Designing a minibinder against a prolyl 4-hydroxylase-type dioxygenase domain

A site built from helices, strands and loops, with nonpolar and charged side chains close together, poses a problem of solvation. Covering nonpolar surface releases water favorably, but every polar group buried along with it needs a new partner. Here the site belongs to a eukaryotic prolyl 4-hydroxylase alpha subunit Fe(2+) 2OG dioxygenase domain-containing protein, and the binder is a minibinder of 93 residues.

Target sequence: MGPHLRGVVHAMQSPPFLAFLEALTGISPLIVDPTLFGAGLHQILRNGSLQIHADFNSHRQLRLERRVNVFLFLNHDWDDAWGGELELWNRPMTQCEARIAPVRNRLVVFSSTDYSYHGHADPLACPPHRSRRSIAMYYYTRDRPQWEM

Starting binder sequence: NIEFVVRTKNGFILRFTYDPEAPNAARIQVDDEDDDEEDVEILLNLIFRIGEAYDKLKEEEGEELEGLNPPEFLKKFAKAIAGGFDDEFEEEE

This is the structural model for those sequences.
Amino acid sequence: MGPHLRGVVHAMQSPPFLAFLEALTGISPLIVDPTLFGAGLHQILRNGSLQIHADFNSHRQLRLERRVNVFLFLNHDWDDAWGGELELWNRPMTQCEARIAPVRNRLVVFSSTDYSYHGHADPLACPPHRSRRSIAMYYYTRDRPQWEM
Amino acid sequence: NIEFVVRTKNGFILRFTYDPEAPNAARIQVDDEDDDEEDVEILLNLIFRIGEAYDKLKEEEGEELEGLNPPEFLKKFAKAIAGGFDDEFEEEE
């Protein structure tokens, strides 16, 4: 990963950006995992796919619950025929609620609170020298002990 | 879909999209007139502008931002990032 992409990841952890996400989603206070577990630059090659799934939604060691997901897509000149749309599915997995093409400079914010599942089910049909690239960032809230609820 | 398209004074075209059928999902598309390999610099600028625009909006609107649903918030935010409320005269909705 080049130093410029590292800068983008760092900026996505900044207090002003977190405040924006809190206002947009109504979820606060958002906490960034300093280890960036599962976060950062992701790349999916030709014929690759990401099964529709609910995210790994807790850091039990850190007592954090994943609440907000942000994907920033990096793919210039992405062809619709190549597939790779981000799919957001309802909790029962009966309806795809959104299909979002992974085009460059597109930032997608969505919440795990509504139990949405996501992925791109069909294998990528991009040329061998292309890939589907994104920056994924995850934001958490502190898990409340049950006796405090 | 609910969509707001704004052009900033610095030459970016921002497209804010909220889909009521996919609650808690929002999309922000940034286009630059130059389609070159400087995407990282454009993205850094976008991320910092988002933060700065929100700080300004919060200072100007205060607690009136609380309780807004995502489309209402995105509408106010889109106007703020487009260069403040002065651009409201020129926008087509």
């Amino acid at each position: 990963m080049g130093p410029h992409l590292r800068g983008v990841v760092h900026a996505m952890q900044s207090p002003p950006f977190l405040a924006f996400l809190e206002a947009l989603t109504g979820i606060s206070p958002l906490i960034v995992d300093p280890t960036l577990f599962g976060a950062g630059l992701h790349q999916i090659l030709r014929n690759g796919s990401l099964q529709i799934h609910a995210d790994f939604n807790s850091h039990r060691q850190l007592r954090l619950e994943r609440r907000v997901n942000v994907f920033l897509f990096l793919n210039h000149d992405w062809d619709d025929a190549w597939g790779g749309e981000l799919e957001l599915w309802n909790r029962p997995m009966t309806q795809c609620e959104a299909r979002i093409a992974p085009v460059r400079n597109r930032l997608v914010v969505f919440s795990s609170t509504d139990y949405s599942y996501h992925g791109h089910a069909d294998p990528l049909a991009c040329p061998p020298h292309r890939s589907r690239r994104s920056i994924a960032m995850y934001y958490y809230t502190r898990d409340r002990p049950q006796w405090e609820m | 879909n609910i969509e707001f398209v704004v052009r900033t004074k610095n030459g970016f075209i921002l497209r804010f999209t909220y889909d009521p059928e996919a609650p808690n999902a929002a999309r922000i598309q940034v286009d630059d007139e130059d389609d070159d390999e400087e995407d990282v610099e454009i993205l850094l600028n976008l991320i910092f502008r988002i933060g700065e625009a929100y700080d300004k909006l919060k200072e100007e609107e205060g607690e009136e931002l609380e309780g807004l649903n995502p489309p209402e918030f995105l509408k106010k935010f889109a106007k703020a990032i487009a260069g403040g409320f002065d651009d409201e005269f020129e926008e087509e909705e």

All structures and binding outcomes described here come from computation, not from experiment. Each design adds a mutation to the current lead, the best binder so far, and is compared with it.

Design 1. The predicted effect of F73Y, in helix 2 of the binder, is unfavorable for binding. The mutation adds a hydroxyl to an aromatic ring, making it more costly to bury. Neither the starting binder nor the mutant can be placed reliably on the target, however, so no contact explains the result. The starting binder remains the current lead.

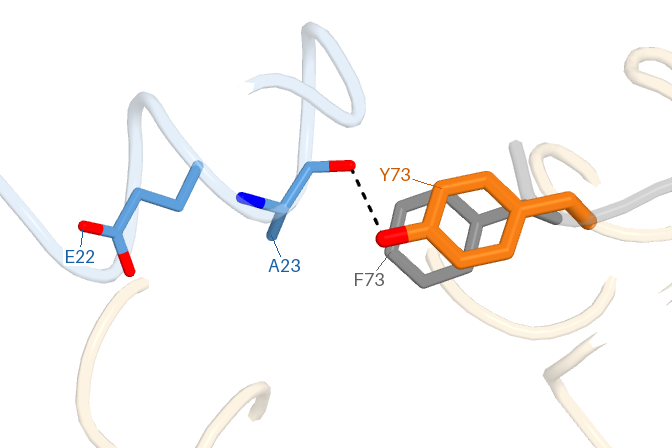
F73Y near target E22 and A23, with the old binder laid onto the new pose; the old side chain is gray, the new one orange and the target residues blue. Here and below, any dashes link polar atoms that lie close in one sampled model; a bond that most other predictions lack is treated as absent in the text.

Design 2. As far as binding goes, L43H in helix 1 is predicted to be about neutral. Whereas L43 has no dependable placement, H43 lies against target V8, L72, L74 and N105 and hydrogen bonds to N105. That bond may be offset by the cost of putting a polar ring among nonpolar side chains. The mutation is not kept.

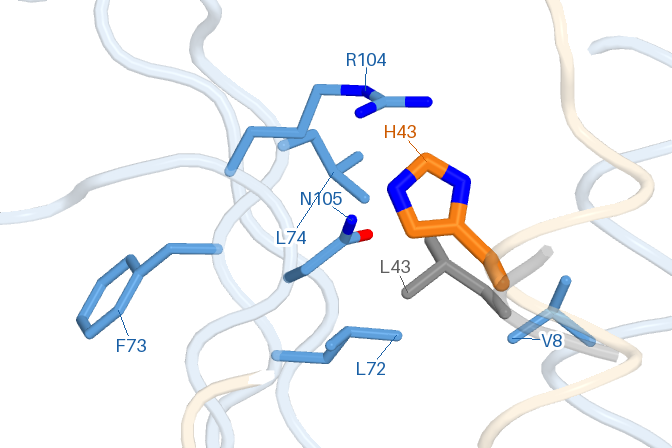
L43H with target V8, L72, F73, L74, R104 and N105.

Design 3. F73H is expected to make the binder bind worse. Histidine gives helix 2 a smaller, more polar ring, and the arrangement of the complex stays uncertain. Together with the tyrosine result, this suggests that position 73 prefers a wholly nonpolar side chain.

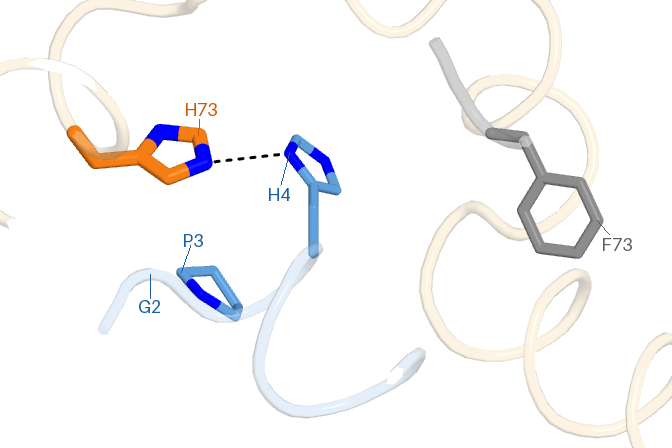
F73H with target G2, P3 and H4, the old binder superimposed on the new pose.

Design 4. If the binder undergoes F77K, also in helix 2, its complex is predicted to form less readily. A flexible cation replaces an aromatic ring, which could disturb packing within the binder or against the target. With neither version docked convincingly, the two possibilities cannot be separated.

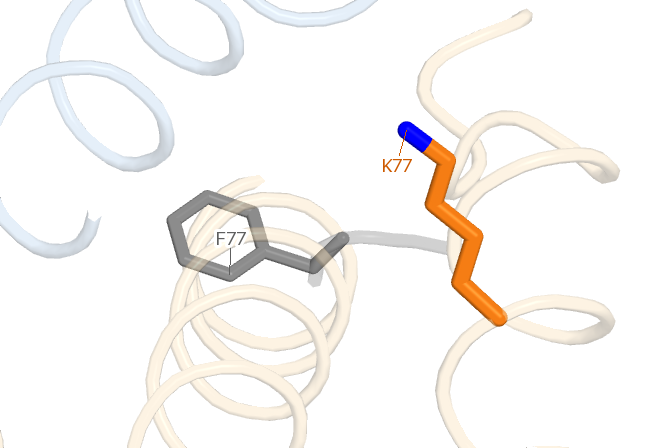
F77K, with the old binder laid onto the new pose and no target residue near enough to draw.

Design 5. The L74K mutant is expected to bind less avidly than the current lead. Again helix 2 trades a hydrophobic side chain for a charge, and again there is no trustworthy pose before or after. Loss of nonpolar surface is a plausible cause, and L74 stays.

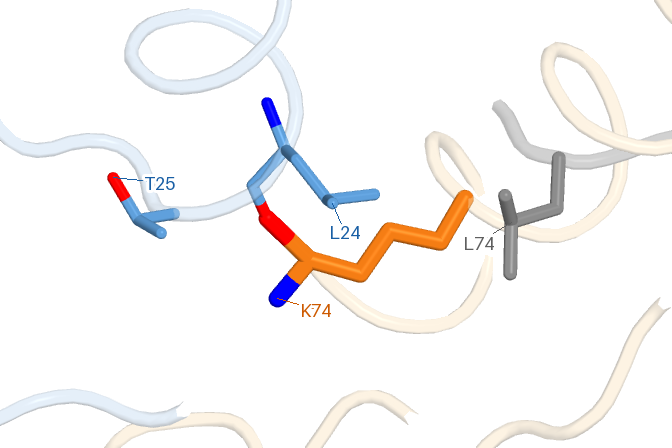
L74K with target L24 and T25.

Design 6. The binder is altered by F73S, and its predicted grip on the target loosens. Serine removes the ring altogether, and the contacts remain undefined. Large and small polar replacements have now all fallen short, so the hydrophobicity of phenylalanine probably matters here.

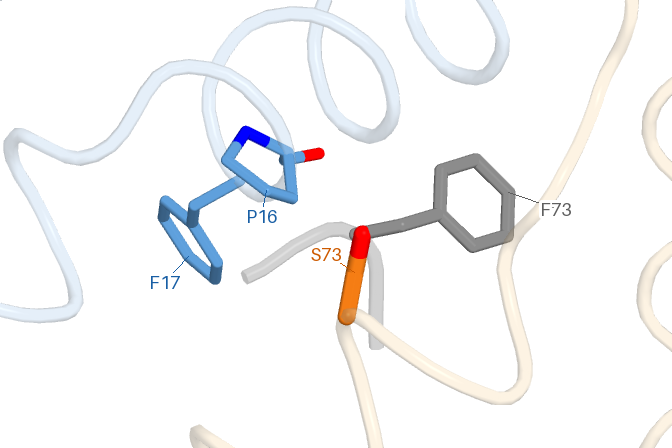
F73S with target P16 and F17, the old binder overlaid on the new pose.

Design 7. The computed effect of F48R, in helix 1, on binding is essentially null. Neither form settles into a clear position on the target. Tolerance of so drastic a chemical change suggests that this ring contributes little at this stage, but arginine offers no advantage and is not carried forward.

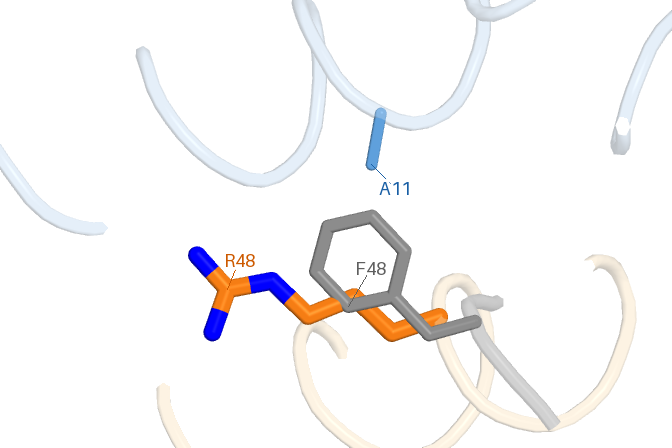
F48R with target A11.

Design 8. For predicted binding, D55T in helix 1 is highly beneficial. With D55 the binder has no reliable pose, whereas with T55 it adopts a defined one, in which the threonine just grazes target P16. So slight a contact cannot explain so large a gain. One possibility is that removing a strongly hydrated carboxylate lets the helix approach nonpolar target surface more easily. The D55T binder becomes the current lead.

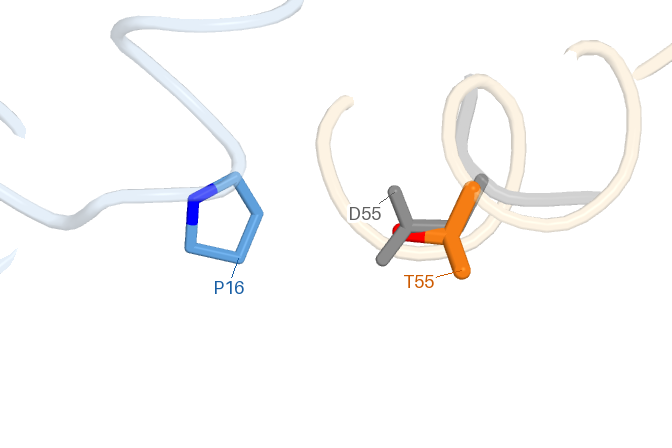
D55T with target P16.

Design 9. I42T, in helix 1, makes the binder bind worse in the model. I42 lightly brushes target R104 and N105, while the smaller threonine reaches only N105. Elsewhere, binder N24 and V30 gain hydrogen bonds to target S111 and N105, and binder I28 meets target F20, but N24 leaves target D114 and binder D39 loses its hydrogen bond to target H76. New contacts evidently need not add up to a better interface, and I42 stays.

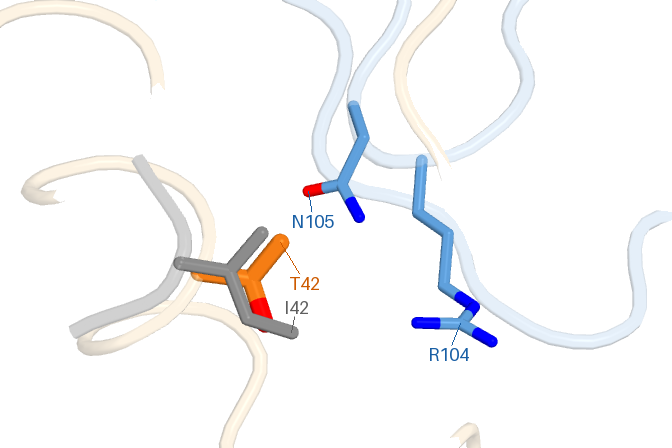
I42T with target R104 and N105.

Design 10. With L46K in helix 1, the complex is predicted to form far less readily. L46 makes only glancing contact with target L107, yet the lysine mutant loses its defined pose entirely. The leucine may support the binder's own core, or occupy a space too sheltered for a charge. The mutation is discarded.

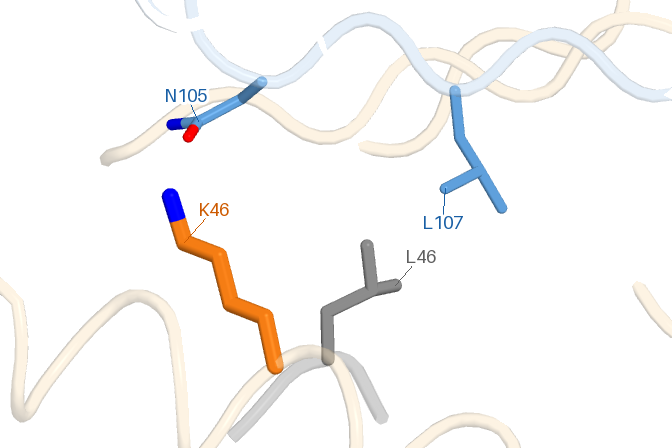
L46K with target N105 and L107.

Design 11. The I28N mutant, altered in strand 3, is expected to bind far less avidly than the current lead. I28 rests against target L107 and pairs with it through a backbone hydrogen bond, whereas N28 holds no persistent contact. The pose shifts: binder A26 loses target L24 and its backbone bond to V109, and binder N24 loses target D114. Binder E3 instead pairs with the backbone of target N105 and forms a salt bridge with R106. Isoleucine, which is beta-branched and favors strands, probably helps hold the original pairing in place, and it is retained.

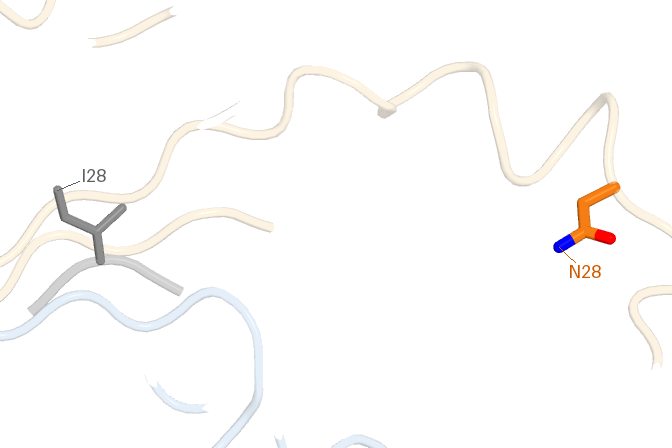
I28N, with the old binder superimposed on the new pose and no target residue within drawing distance.

Design 12. The loop mutation D35E greatly loosens the binder's modelled grip. D35 forms a salt bridge with target R104, but E35 finds no lasting partner. Binder R27 and I28 gain packing against target V108 and F20, while binder N24 parts from target D114. Since the charge is unchanged, the extra methylene presumably misplaces the carboxylate or alters the loop's shape. D35 stays.

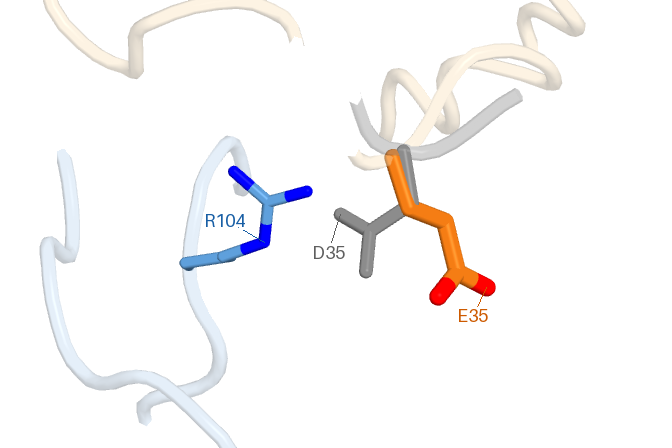
D35E with target R104.

Design 13. The predicted effect of V30T, in strand 3, on binding is strongly unfavorable. V30 makes a main-chain hydrogen bond with the backbone of target N105, while the mutant cannot be positioned with confidence. Threonine has nearly the same shape and could make the same bond, so the likelier difficulty is a hydroxyl in an environment suited to a methyl group. The current lead is unchanged.

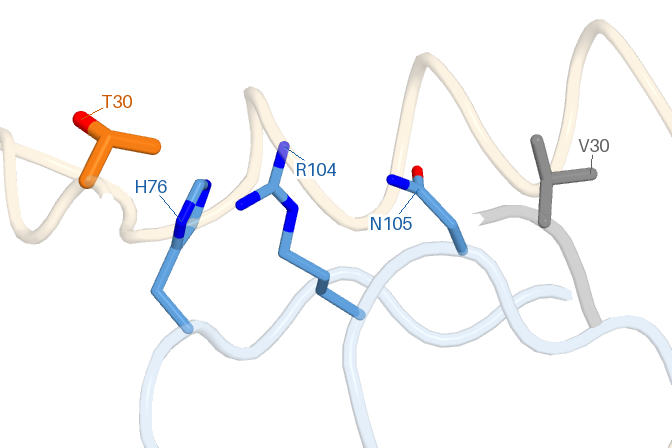
V30T with target H76, R104 and N105, the variant laid onto the earlier design's pose.

Design 14. As far as computed binding goes, the loop mutation D39S is highly detrimental. D39 lies against target H76, hydrogen bonds to it and forms a salt bridge with target R104. Serine manages only a hydrogen bond to R104. New contacts from binder I28, V30 and L44 to target F20, N105 and G7 do not compensate. As with D35E, the loss of an ion pair with R104 may be responsible, and the aspartate is kept.

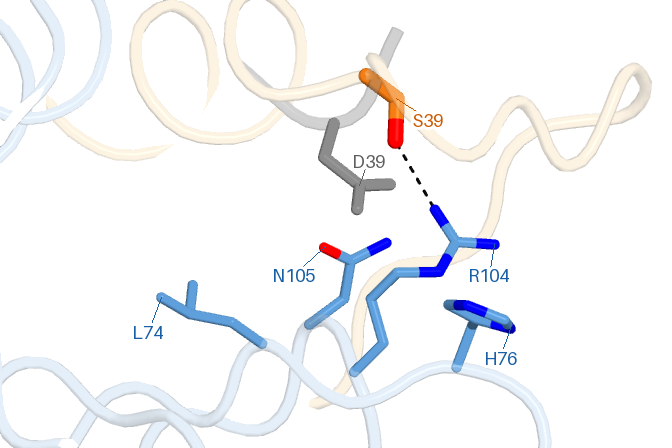
D39S with target L74, H76, R104 and N105.

Design 15. N24R, in the loop before strand 3, is predicted to make the binder bind much worse. N24 sits against target D114, whereas R24 makes a backbone hydrogen bond with the main chain of target S111. Binder R27 and I28 also gain packing on target V108 and F20. These contacts do not explain the decline, although asparagine can adopt turn conformations less accessible to arginine. N24 is retained.

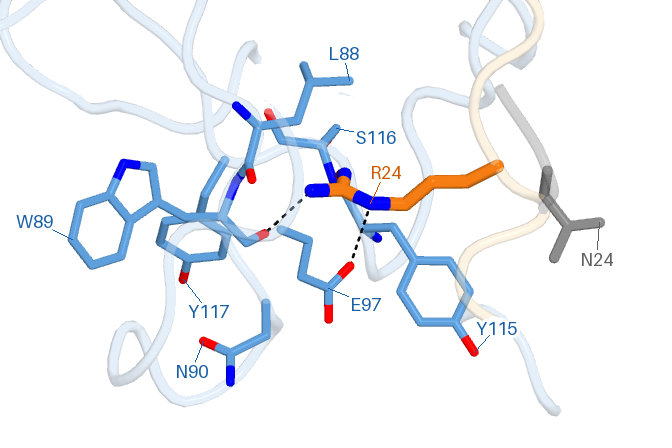
N24R with target L88, W89, N90, E97, Y115, S116 and Y117.

Design 16. If the same loop undergoes P23H, the complex is expected to form more readily. P23 only skims target Y115. H23 nestles against target F110, Y115 and S116, hydrogen bonds to the backbone of W89, and bonds through its own backbone to S111. Histidine supplies both a polar ring and the backbone NH that proline lacks, which may explain the fit. Binder A22, R27 and L43 gain packing on target L88, V108 and L74. Binder N24 and I28 lose packing on target D114 and L107, and binder D39 its hydrogen bond to target H76, so those contacts appear dispensable here. P23H joins D55T in the current lead.

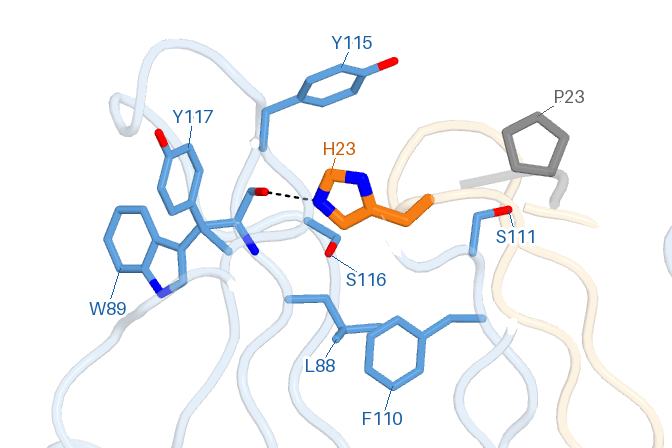
P23H with target L88, W89, F110, S111, Y115, S116 and Y117, the old binder overlaid on the new pose.

Design 17. The L43F mutant is predicted to bind more avidly than the current lead. From helix 1, L43 contacts target L72, L74 and N105, and F43 keeps these while extending to R104. Binder E41 and I42 also settle against target H4 and R104. A larger nonpolar ring seems to cover this patch more fully. The more polar histidine brings no gain at this position, although that comparison uses the starting binder. L43F is kept.

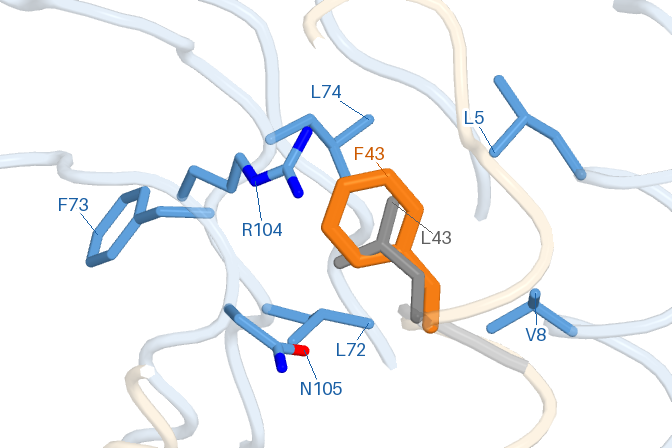
L43F with target L5, V8, L72, F73, L74, R104 and N105.

The best design overall combines P23H, L43F and D55T. It is predicted to bind far better than the starting binder, and its interface is modelled with confidence.

Final binder sequence: NIEFVVRTKNGFILRFTYDPEAHNAARIQVDDEDDDEEDVEIFLNLIFRIGEAYTKLKEEEGEELEGLNPPEFLKKFAKAIAGGFDDEFEEEE

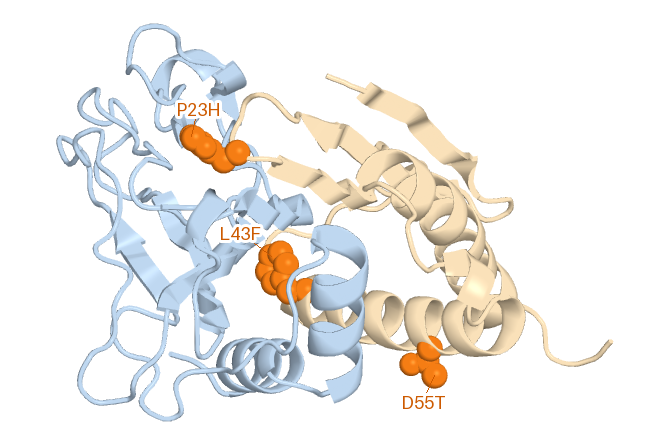
The whole final complex, with the target pale blue, the binder pale orange and the side chains that differ from the start as orange spheres.

The predictions favor a binder that pairs with the target's strand and covers the nonpolar surface beside it. Binder A26, I28 and V30 make backbone hydrogen bonds with target V109, L107 and N105, and nonpolar, beta-branched side chains are preferred at 28 and 30. In helix 1, a large hydrophobic ring at 43 suits target L72 and L74, while binder L44, I47, I50 and Y54 cover a helical surface that includes target V8, M12, F17 and F20. Binder F73, L74 and F77 extend this cover over target F20, A23 and L24, consistent with their intolerance of polar replacements.

Around this core, the predictions favor histidine at binder position 23, where it combines packing with hydrogen bonds, asparagine at 24, and neutral threonine over aspartate at 55. They also favor aspartate at 35 and 39, although the salt bridges these make with target R104 in an earlier lead are not among the final contacts. The changes to avoid are polar or charged replacements at 28, 30, 42, 46, 73, 74 and 77, and arginine at 24. Even apparently conservative mutations such as D35E and V30T can carry a large predicted cost.